# Designing a nanobody against a sea cucumber SRCR domain-containing protein

The target was an SRCR domain-containing protein from Holothuria leucospilota.

Target sequence, possibly a single domain of the protein: MLSRYTGDGIQGIRIADGLSNSSGRVEVLVFGEWGTLCDDSWDLLDAMVVCKQLGYQTALTGPREAYFGRGTGLIWMDNVQCRGNEVSLSECSQPPLGEHDCDHSKDAGVVCGGKNIHPRLAESNRNYRYFGNLDIKV

Starting nanobody, numbered sequentially along the chain: QVQLQESGGGLVQPGGSLRLSCIASGRTSSIELMGWFRQVPGKERTFVSGINWDSGSTYYVNSVKGRFTISRDRAKNTVYLQMNSLKPEDTAVYYCAAQLIDSIEGYWGQGTQVTVSS

Predicted starting complex, target first:
């Protein structure tokens, strides 16, 4: 059984390259470097946490296999196993940051739904939204 | 607002060992994570290892797990990377990196060359 790993220093989260600002490839910021998530064990519960962290009410789906296109650079997370009620992705069960056996053909995405129930920093026309380090728990 | 200085790189034969050090100065009280990246010419920088500054929790990519050990000395604001059982594919410029609390910035050293060659 994988050990639960928390307090991983995720500086931010965004979605990129979707058809709207409510969908796209999930990327996280660590060491000032945006990286992607591998879709191993990626499911609706994982997508739910990301969408709620971004200020949406729910997730409609968690597309896999680079549905929104392949990212570049690092793959920061793999085998994310959220319960669905976490306040942030960093609280979900997962192997240590940077540990994966993937390439960008397996980049995970989300399609978020519902109304934005919280004000979002820089939501308008940008492909990302920042979620600060204060939400990272040990 | 953090400056990083690496040391300890060099030339070593396969199977050998090296120990990298990185001293942080500046806003060191705000350090959240320290780590090591490496870069082969013509390729993107890749993550190697990291350590949570307060808890001491460690992270490793699969290719170095069991061979490399990251550690820190908070009193000296220094992170170390002990590299054992070195292979030619470990040849790269190694960069120290830091992440500060409440920042979206990454801070980088200038890098130290590690060459593993027979």
């Amino acid at each position: 059984m994988l050990s639960r790993y928390t307090g991983d220093g995720i500086q931010g989260i965004r979605i990129a390259d979707g058809l709207s600002n409510s969908s796209g490839r999930v990327e996280v910021l660590v060491f000032g470097e945006w990286g992607t998530l591998c879709d191993d064990s990626w499911d609706l519960l994982d997508a739910m946490v990301v969408c709620k962290q971004l200020g949406y009410q729910t997730a409609l789906t968690g597309p896999r296999e680079a549905y929104f296109g392949r990212g570049t650079g690092l793959i920061w997370m793999d085998n994310v196993q959220c319960r669905g009620n976490e306040v942030s992705l960093s609280e979900c069960s997962q192997p240590p940051l940077g540990e994966h056996d993937c390439d960008h053909s397996k980049d995970a995405g989300v399609v978020c739904g519902g109304k934005n129930i919280h004000p979002r920093l820089a939501e308008s026309n940008r492909n990302y939204r920042y979620f600060g380090n204060l939400d990272i728990k040990v | 607002q953090v400056q990083l200085q690496e040391s300890g790189g060099g030339l070593v034969q396969p199977g050998g060992s090296l120990r990298l050090s990185c001293i942080a100065s500046g806003r060191t009280s705000s350090i959240e994570l320290m780590g090591w990246f490496r870069q082969v010419p013509g390729k993107e920088r890749t993550f190697v290892s990291g350590i949570n500054w307060d808890s001491g929790s460690t992270y490793y990519v699969n290719s170095v797990k069991g061979r490399f050990t990251i550690s820190r000395d908070r009193a000296k604001n220094t992170v170390y990377l002990q590299m054992n059982s070195l292979k030619p594919e470990d040849t790269a410029v190694y960069y120290c990196a830091a992440q500060l609390i409440d920042s979206i910035e990454g801070y980088w050293g200038q890098g130290t060359q590690v060459t593993v060659s027979s």

All structures and changes in binding described here came from computation, not from measurement.

## Side chains in CDR1 and CDR3

The first design, E32V/D102N, appeared detrimental to predicted binding. In the binder's CDR1, E32 had grazed the target's G9 and N133, whereas valine made no lasting contact. In CDR3, position 102 exchanged faint contacts with the target's N133 and L134 for an equally faint one with Q11. Each mutation removed a negative charge, but their effects could not be separated. The starting nanobody remained the current lead.

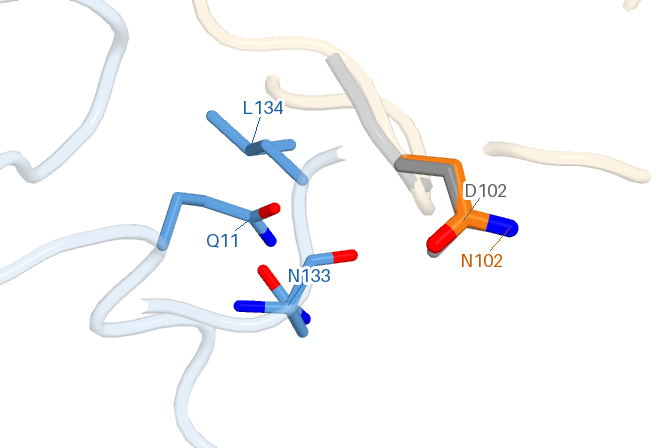
D102N is shown near the target's Q11, N133 and L134, with the old side chain in gray, the new one in orange and target residues in blue. In every panel, a dashed line is a polar contact in that particular model; only those that persist from model to model count as bonds in the text.

Under E32Y, predicted affinity for the target went down. Tyrosine lay against the target's D8 and hydrogen-bonded to its backbone, doing more locally than glutamate had. However, the binder shifted, so that its N52 lost a hydrogen bond to the backbone of the target's G7 and its I104 left the target's Y130. The ring probably gained its contact at the expense of the wider fit, and the mutation was dropped.

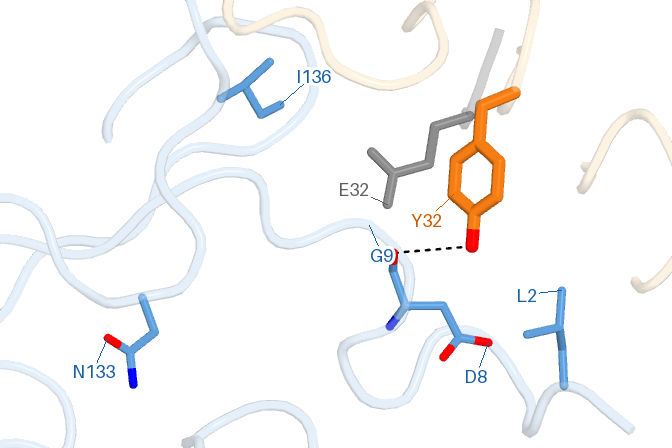
E32Y is shown with the target's D8, G9 and N133.

Carrying L33M/I104M, the binder was expected to attach more firmly. In CDR1, M33 kept leucine's contacts with the target's G9 and F31 and also reached L97. In CDR3, M104 stayed against the target's L29 but did not retain the contact with Y130. Elsewhere, the binder's F47 met the target's F31, and its Q99 settled against G9. Flexible, unbranched methionine may have adapted better to these largely nonpolar surfaces, although neither mutation was tested alone. This design became the current lead.

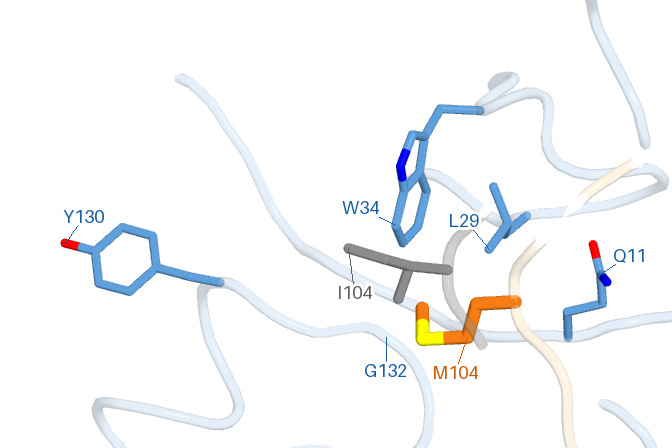
I104M is shown among the target's L29, W34 and Y130.

With E32N added, modelled binding was better. Like glutamate, asparagine only brushed the target's T6 and G9, though it also approached G7. The binder's Q99 meanwhile lost a hydrogen bond to the backbone of the target's F31, so the contacts did not readily explain the gain. A short, neutral, polar side chain may suit this loop, which carries the acidic D8, better than a charged or bulky one. E32N was carried forward.

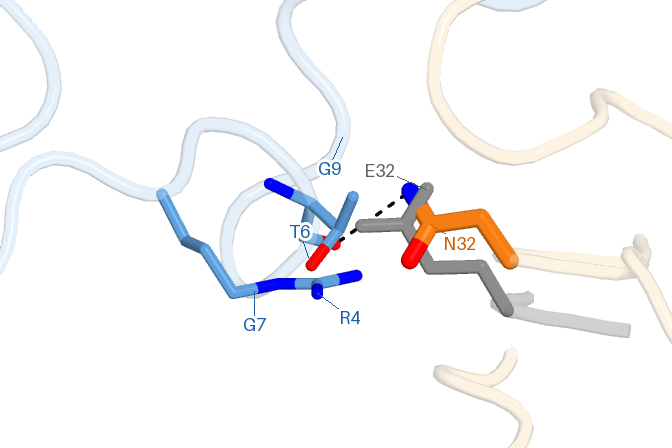
E32N is shown beside the target's T6, G7 and G9.

The combination S57Q/D102N/G106A appeared beneficial in the predictions. Positions 57 in CDR2 and 102 in CDR3 had lacked stable contacts; Q57 now skimmed the target's P96, and N102 its N133 and K137. Alanine at CDR3 position 106 rested against the target's F31, which glycine had only grazed. The framework residues F37 and F47 also gained contacts, with the target's E33 and L74 respectively. The added methyl group beside F31 offered a plausible explanation, but no mutation was isolated, and D102N had already occurred in a less favorable design. All three entered the current lead.

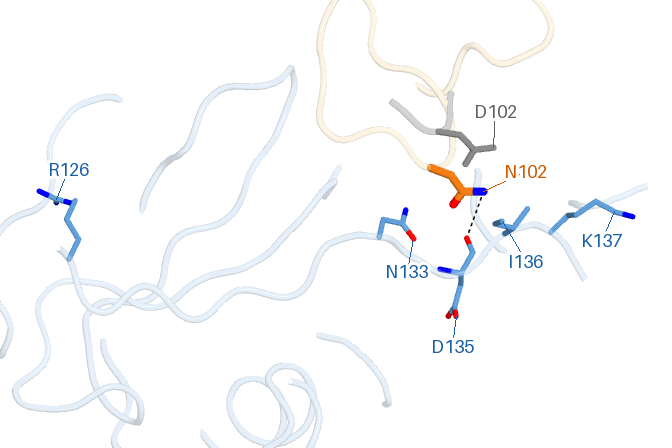
D102N is shown with the target's N133, D135 and K137.

## The surface facing the target's F31

Under G35R/G50L, predicted binding was far worse. Both glycines, in the binder's CDR1 and CDR2 respectively, had been in light contact with the target's F31. With arginine and leucine in their places, no reliable complex could be modelled, so the new contacts were unknown. Glycine has no side chain, and the space it left may have been needed for the target's aromatic ring. The pair was discarded.

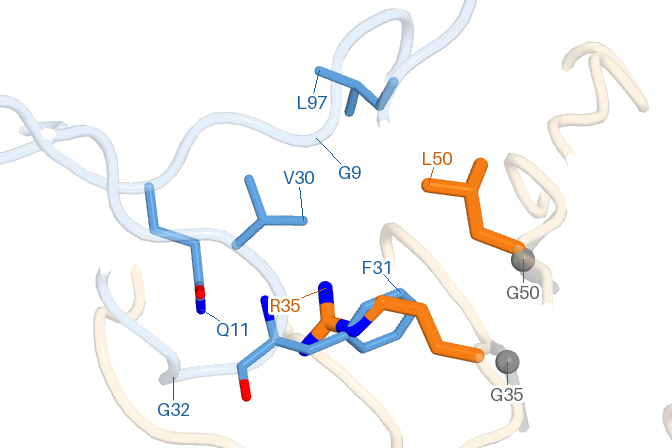
G35R/G50L is laid onto the earlier design's pose, near the target's V30, F31 and G32.

With G35N alone, computed affinity fell sharply. Again the binder had no dependable placement on the target. Because a single, modest side chain was enough to do this, the slight contact between the binder's G35 and the target's F31 probably reflected a close fit with no room to spare. Glycine's backbone flexibility may also have mattered, and G35 was retained.

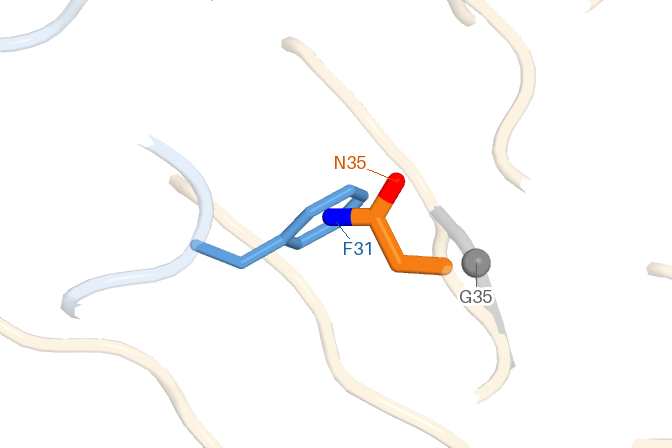
G35N is laid onto the earlier design's pose beside the target's F31.

Carrying M34R/A97F, the binder was predicted to attach much less firmly. M34 in CDR1 had been marginally in contact with the target's F31, and A97 at the base of CDR3 had sat directly against it. The variant gave no trustworthy binding geometry. Phenylalanine could have crowded the target's ring, or arginine could have disturbed a position that usually points into the nanobody core. Neither was kept.

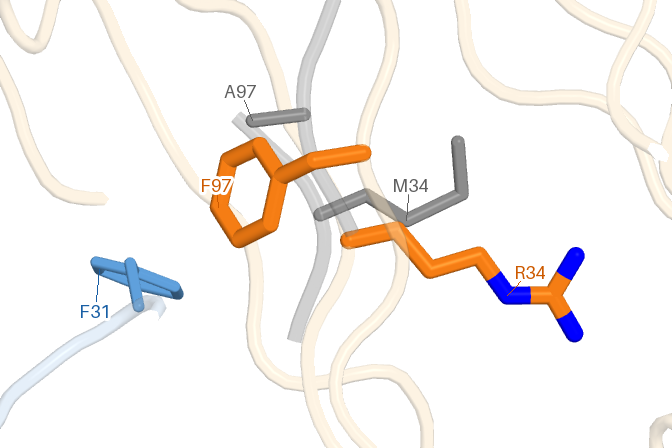
M34R/A97F is shown with the target's F31.

## The loops between the target's Q11 and F31

Under M34L/S103P/E105R, modelled binding was much poorer. L34 brushed the target's F31 as methionine had, and P103 preserved the backbone hydrogen bond to the target's Q11. R105 lost glutamate's backbone bond to Q11 and merely grazed the target's G32. The binder moved, and its F37 parted from the target's E33 and W76. New hydrogen bonds formed, including one from the binder's Y59 to the target's D8, but apparently did not compensate. Proline's rigidity or the charge reversal might have rearranged CDR3. The current lead was unchanged.

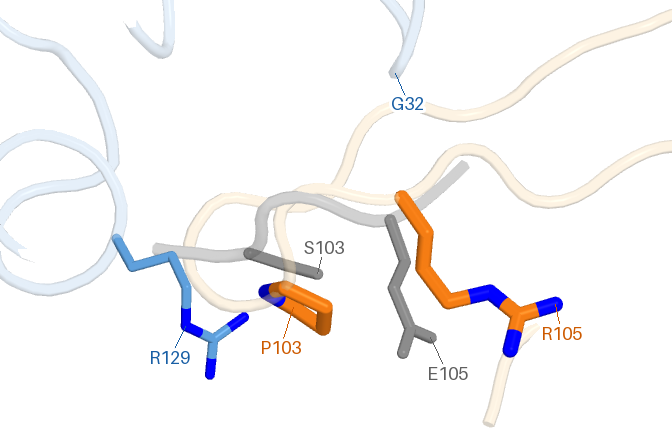
S103P/E105R is shown near the target's G32 and R129, with the old binder laid onto the new pose.

N32S/Y59W/S103L appeared strongly detrimental to predicted binding. Serine gave up N32's light contacts along the target's Y5 to G9. W59 lay against the target's P96 and L97 just as tyrosine had, and L103 kept the backbone bond to Q11. The binder's R45 gained a salt bridge with the target's E33, but its Q99 no longer nestled against G9 and its I101 left T6. A looser hold on the target's N-terminal loop may have contributed, though no single mutation could be blamed. The design was set aside.

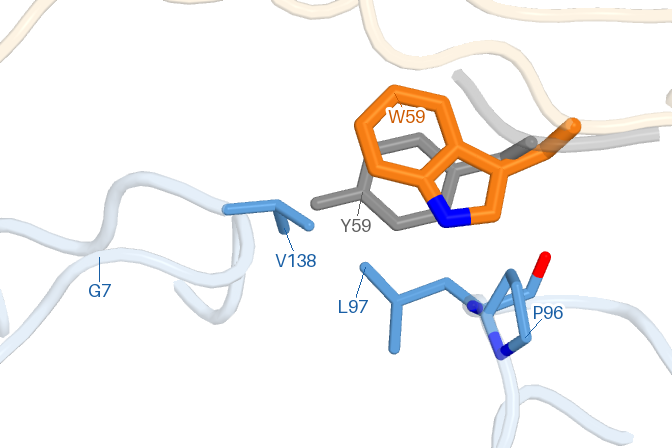
Y59W is shown with the target's G7, P96 and L97.

Under M33Y, expected affinity dropped steeply. The binder's M33 had fitted against the target's G9 and F31, whereas the tyrosine variant could not be placed with confidence. Since both leucine and methionine had been accommodated, the site probably accepted an aliphatic chain but not a broad, rigid ring. M33 stayed.

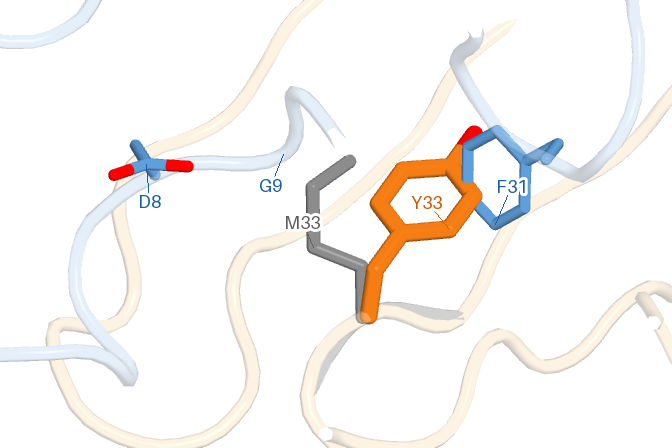
M33Y is laid onto the earlier design's pose near the target's D8, G9 and F31.

Carrying G35M/A98F, the binder was predicted to hold the target far more weakly. G35 and the CDR3 residue A98 had both lightly contacted the target's F31, and enlarging them left no credible model of the complex. Charged, polar and nonpolar replacements of G35 had now all accompanied this result, which pointed to size more than polarity. The separate effect of A98F was unknown, and both mutations were rejected.

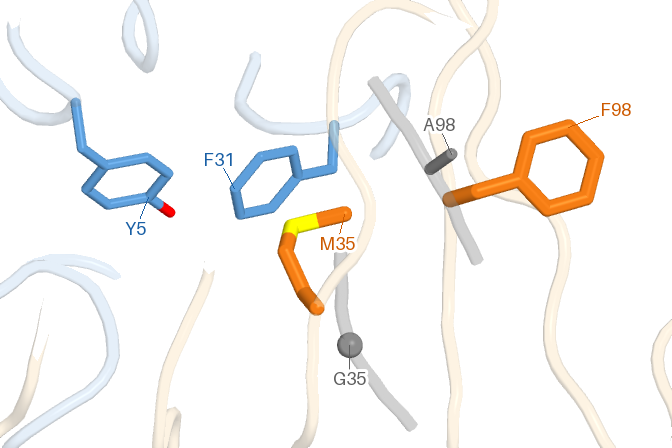
G35M/A98F is shown with the target's Y5 and F31.

With N32L/N102Q, computed binding was far worse. Leucine left the target's Y5 to G9 segment and lay against Q11, while Q102 traded faint contacts with the target's N133 and K137 for one with Q11. The binder's Q99 lost both its hydrogen bond and its packing at the target's G9, bonding instead to the backbone of F31 and G32. The binder's F37 also lost the target's E33. Disengagement from the N-terminal loop was again a possible cause, and both asparagines were retained.

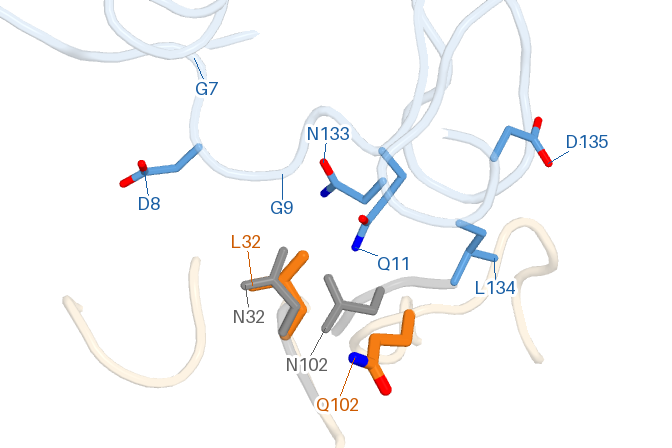
N32L/N102Q is shown with the target's G9, Q11 and N133.

## The C-terminal half of CDR3

E105M/A106S appeared harmful to modelled binding. M105 maintained the backbone hydrogen bond to the target's Q11. S106 stayed against the target's F31 and added a hydrogen bond to its backbone. However, the binder's M104 lost a contact with the target's Y130 that was present in the current lead. The new bond may not have repaid the cost of shielding a hydroxyl group from water, but removal of the glutamate could equally have been responsible. The pair was not adopted.

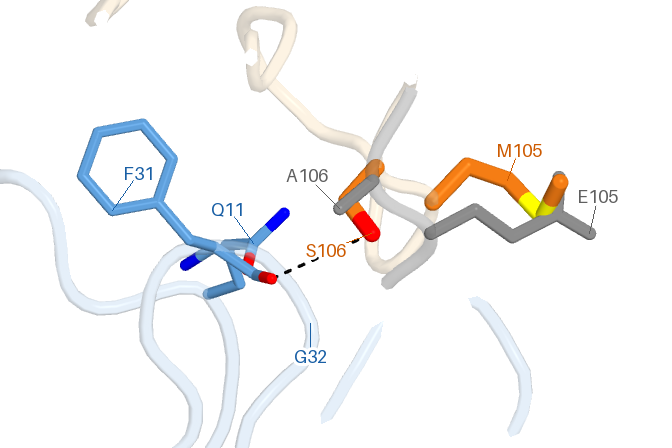
E105M/A106S is shown with the target's Q11, F31 and G32.

Under S103K, predicted affinity held roughly steady. Lysine made the same backbone hydrogen bond to the target's Q11 as serine, proline and leucine had, consistent with a contact largely independent of the side chain. The binder's Q99 gained a hydrogen bond to Q11, while its E105 lost one and its M104 left the target's W34. These changes may have offset one another, and the current lead stood.

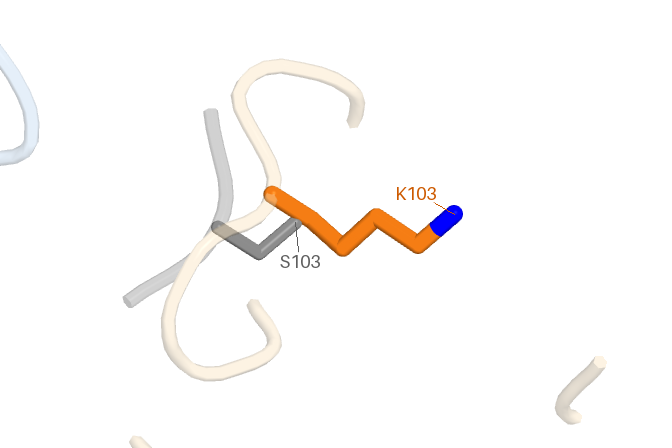
S103K is shown with no target residue close enough to be drawn.

## The assembled interface

The best design carried E32N/L33M/S57Q/D102N/I104M/G106A. It was predicted to bind far better than the starting nanobody, and its interface was modelled with confidence.

Final sequence: QVQLQESGGGLVQPGGSLRLSCIASGRTSSINMMGWFRQVPGKERTFVSGINWDSGQTYYVNSVKGRFTISRDRAKNTVYLQMNSLKPEDTAVYYCAAQLINSMEAYWGQGTQVTVSS

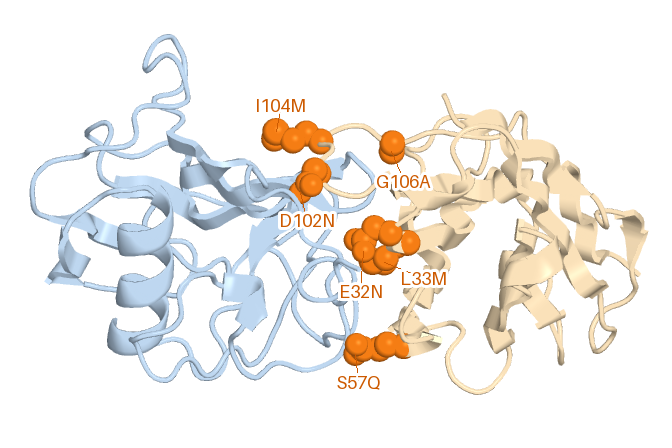
The whole final complex is shown with the target in pale blue, the binder in pale orange and the side chains that differ from the start as orange spheres.

The predictions favored a binder that enclosed the target's F31 without crowding it. The binder's M33, F37, F47, A97, Q99 and A106 lined this site, with a flexible aliphatic chain suiting position 33 and glycine suiting position 35. Small residues at 50, 97 and 98 were the safer choice, although larger ones were tested only in combination.

Around that center, the favored design placed a short, neutral amide at binder position 32 and kept Q99 hydrogen-bonded to the backbone of the target's G9. The CDR3 backbone at 103 and 105 bonded to the target's Q11, and nonpolar M104 covered its L29, W34, Y130 and G132. The binder's aromatic F37 and F47 met the target's W76, its Y59 lay against P96 and L97, and its K65 formed a salt bridge with E99.

The predictions argued against side chains at binder position 35, tyrosine at 32 or 33, and new hydrogen bonds that came at the price of the existing fit.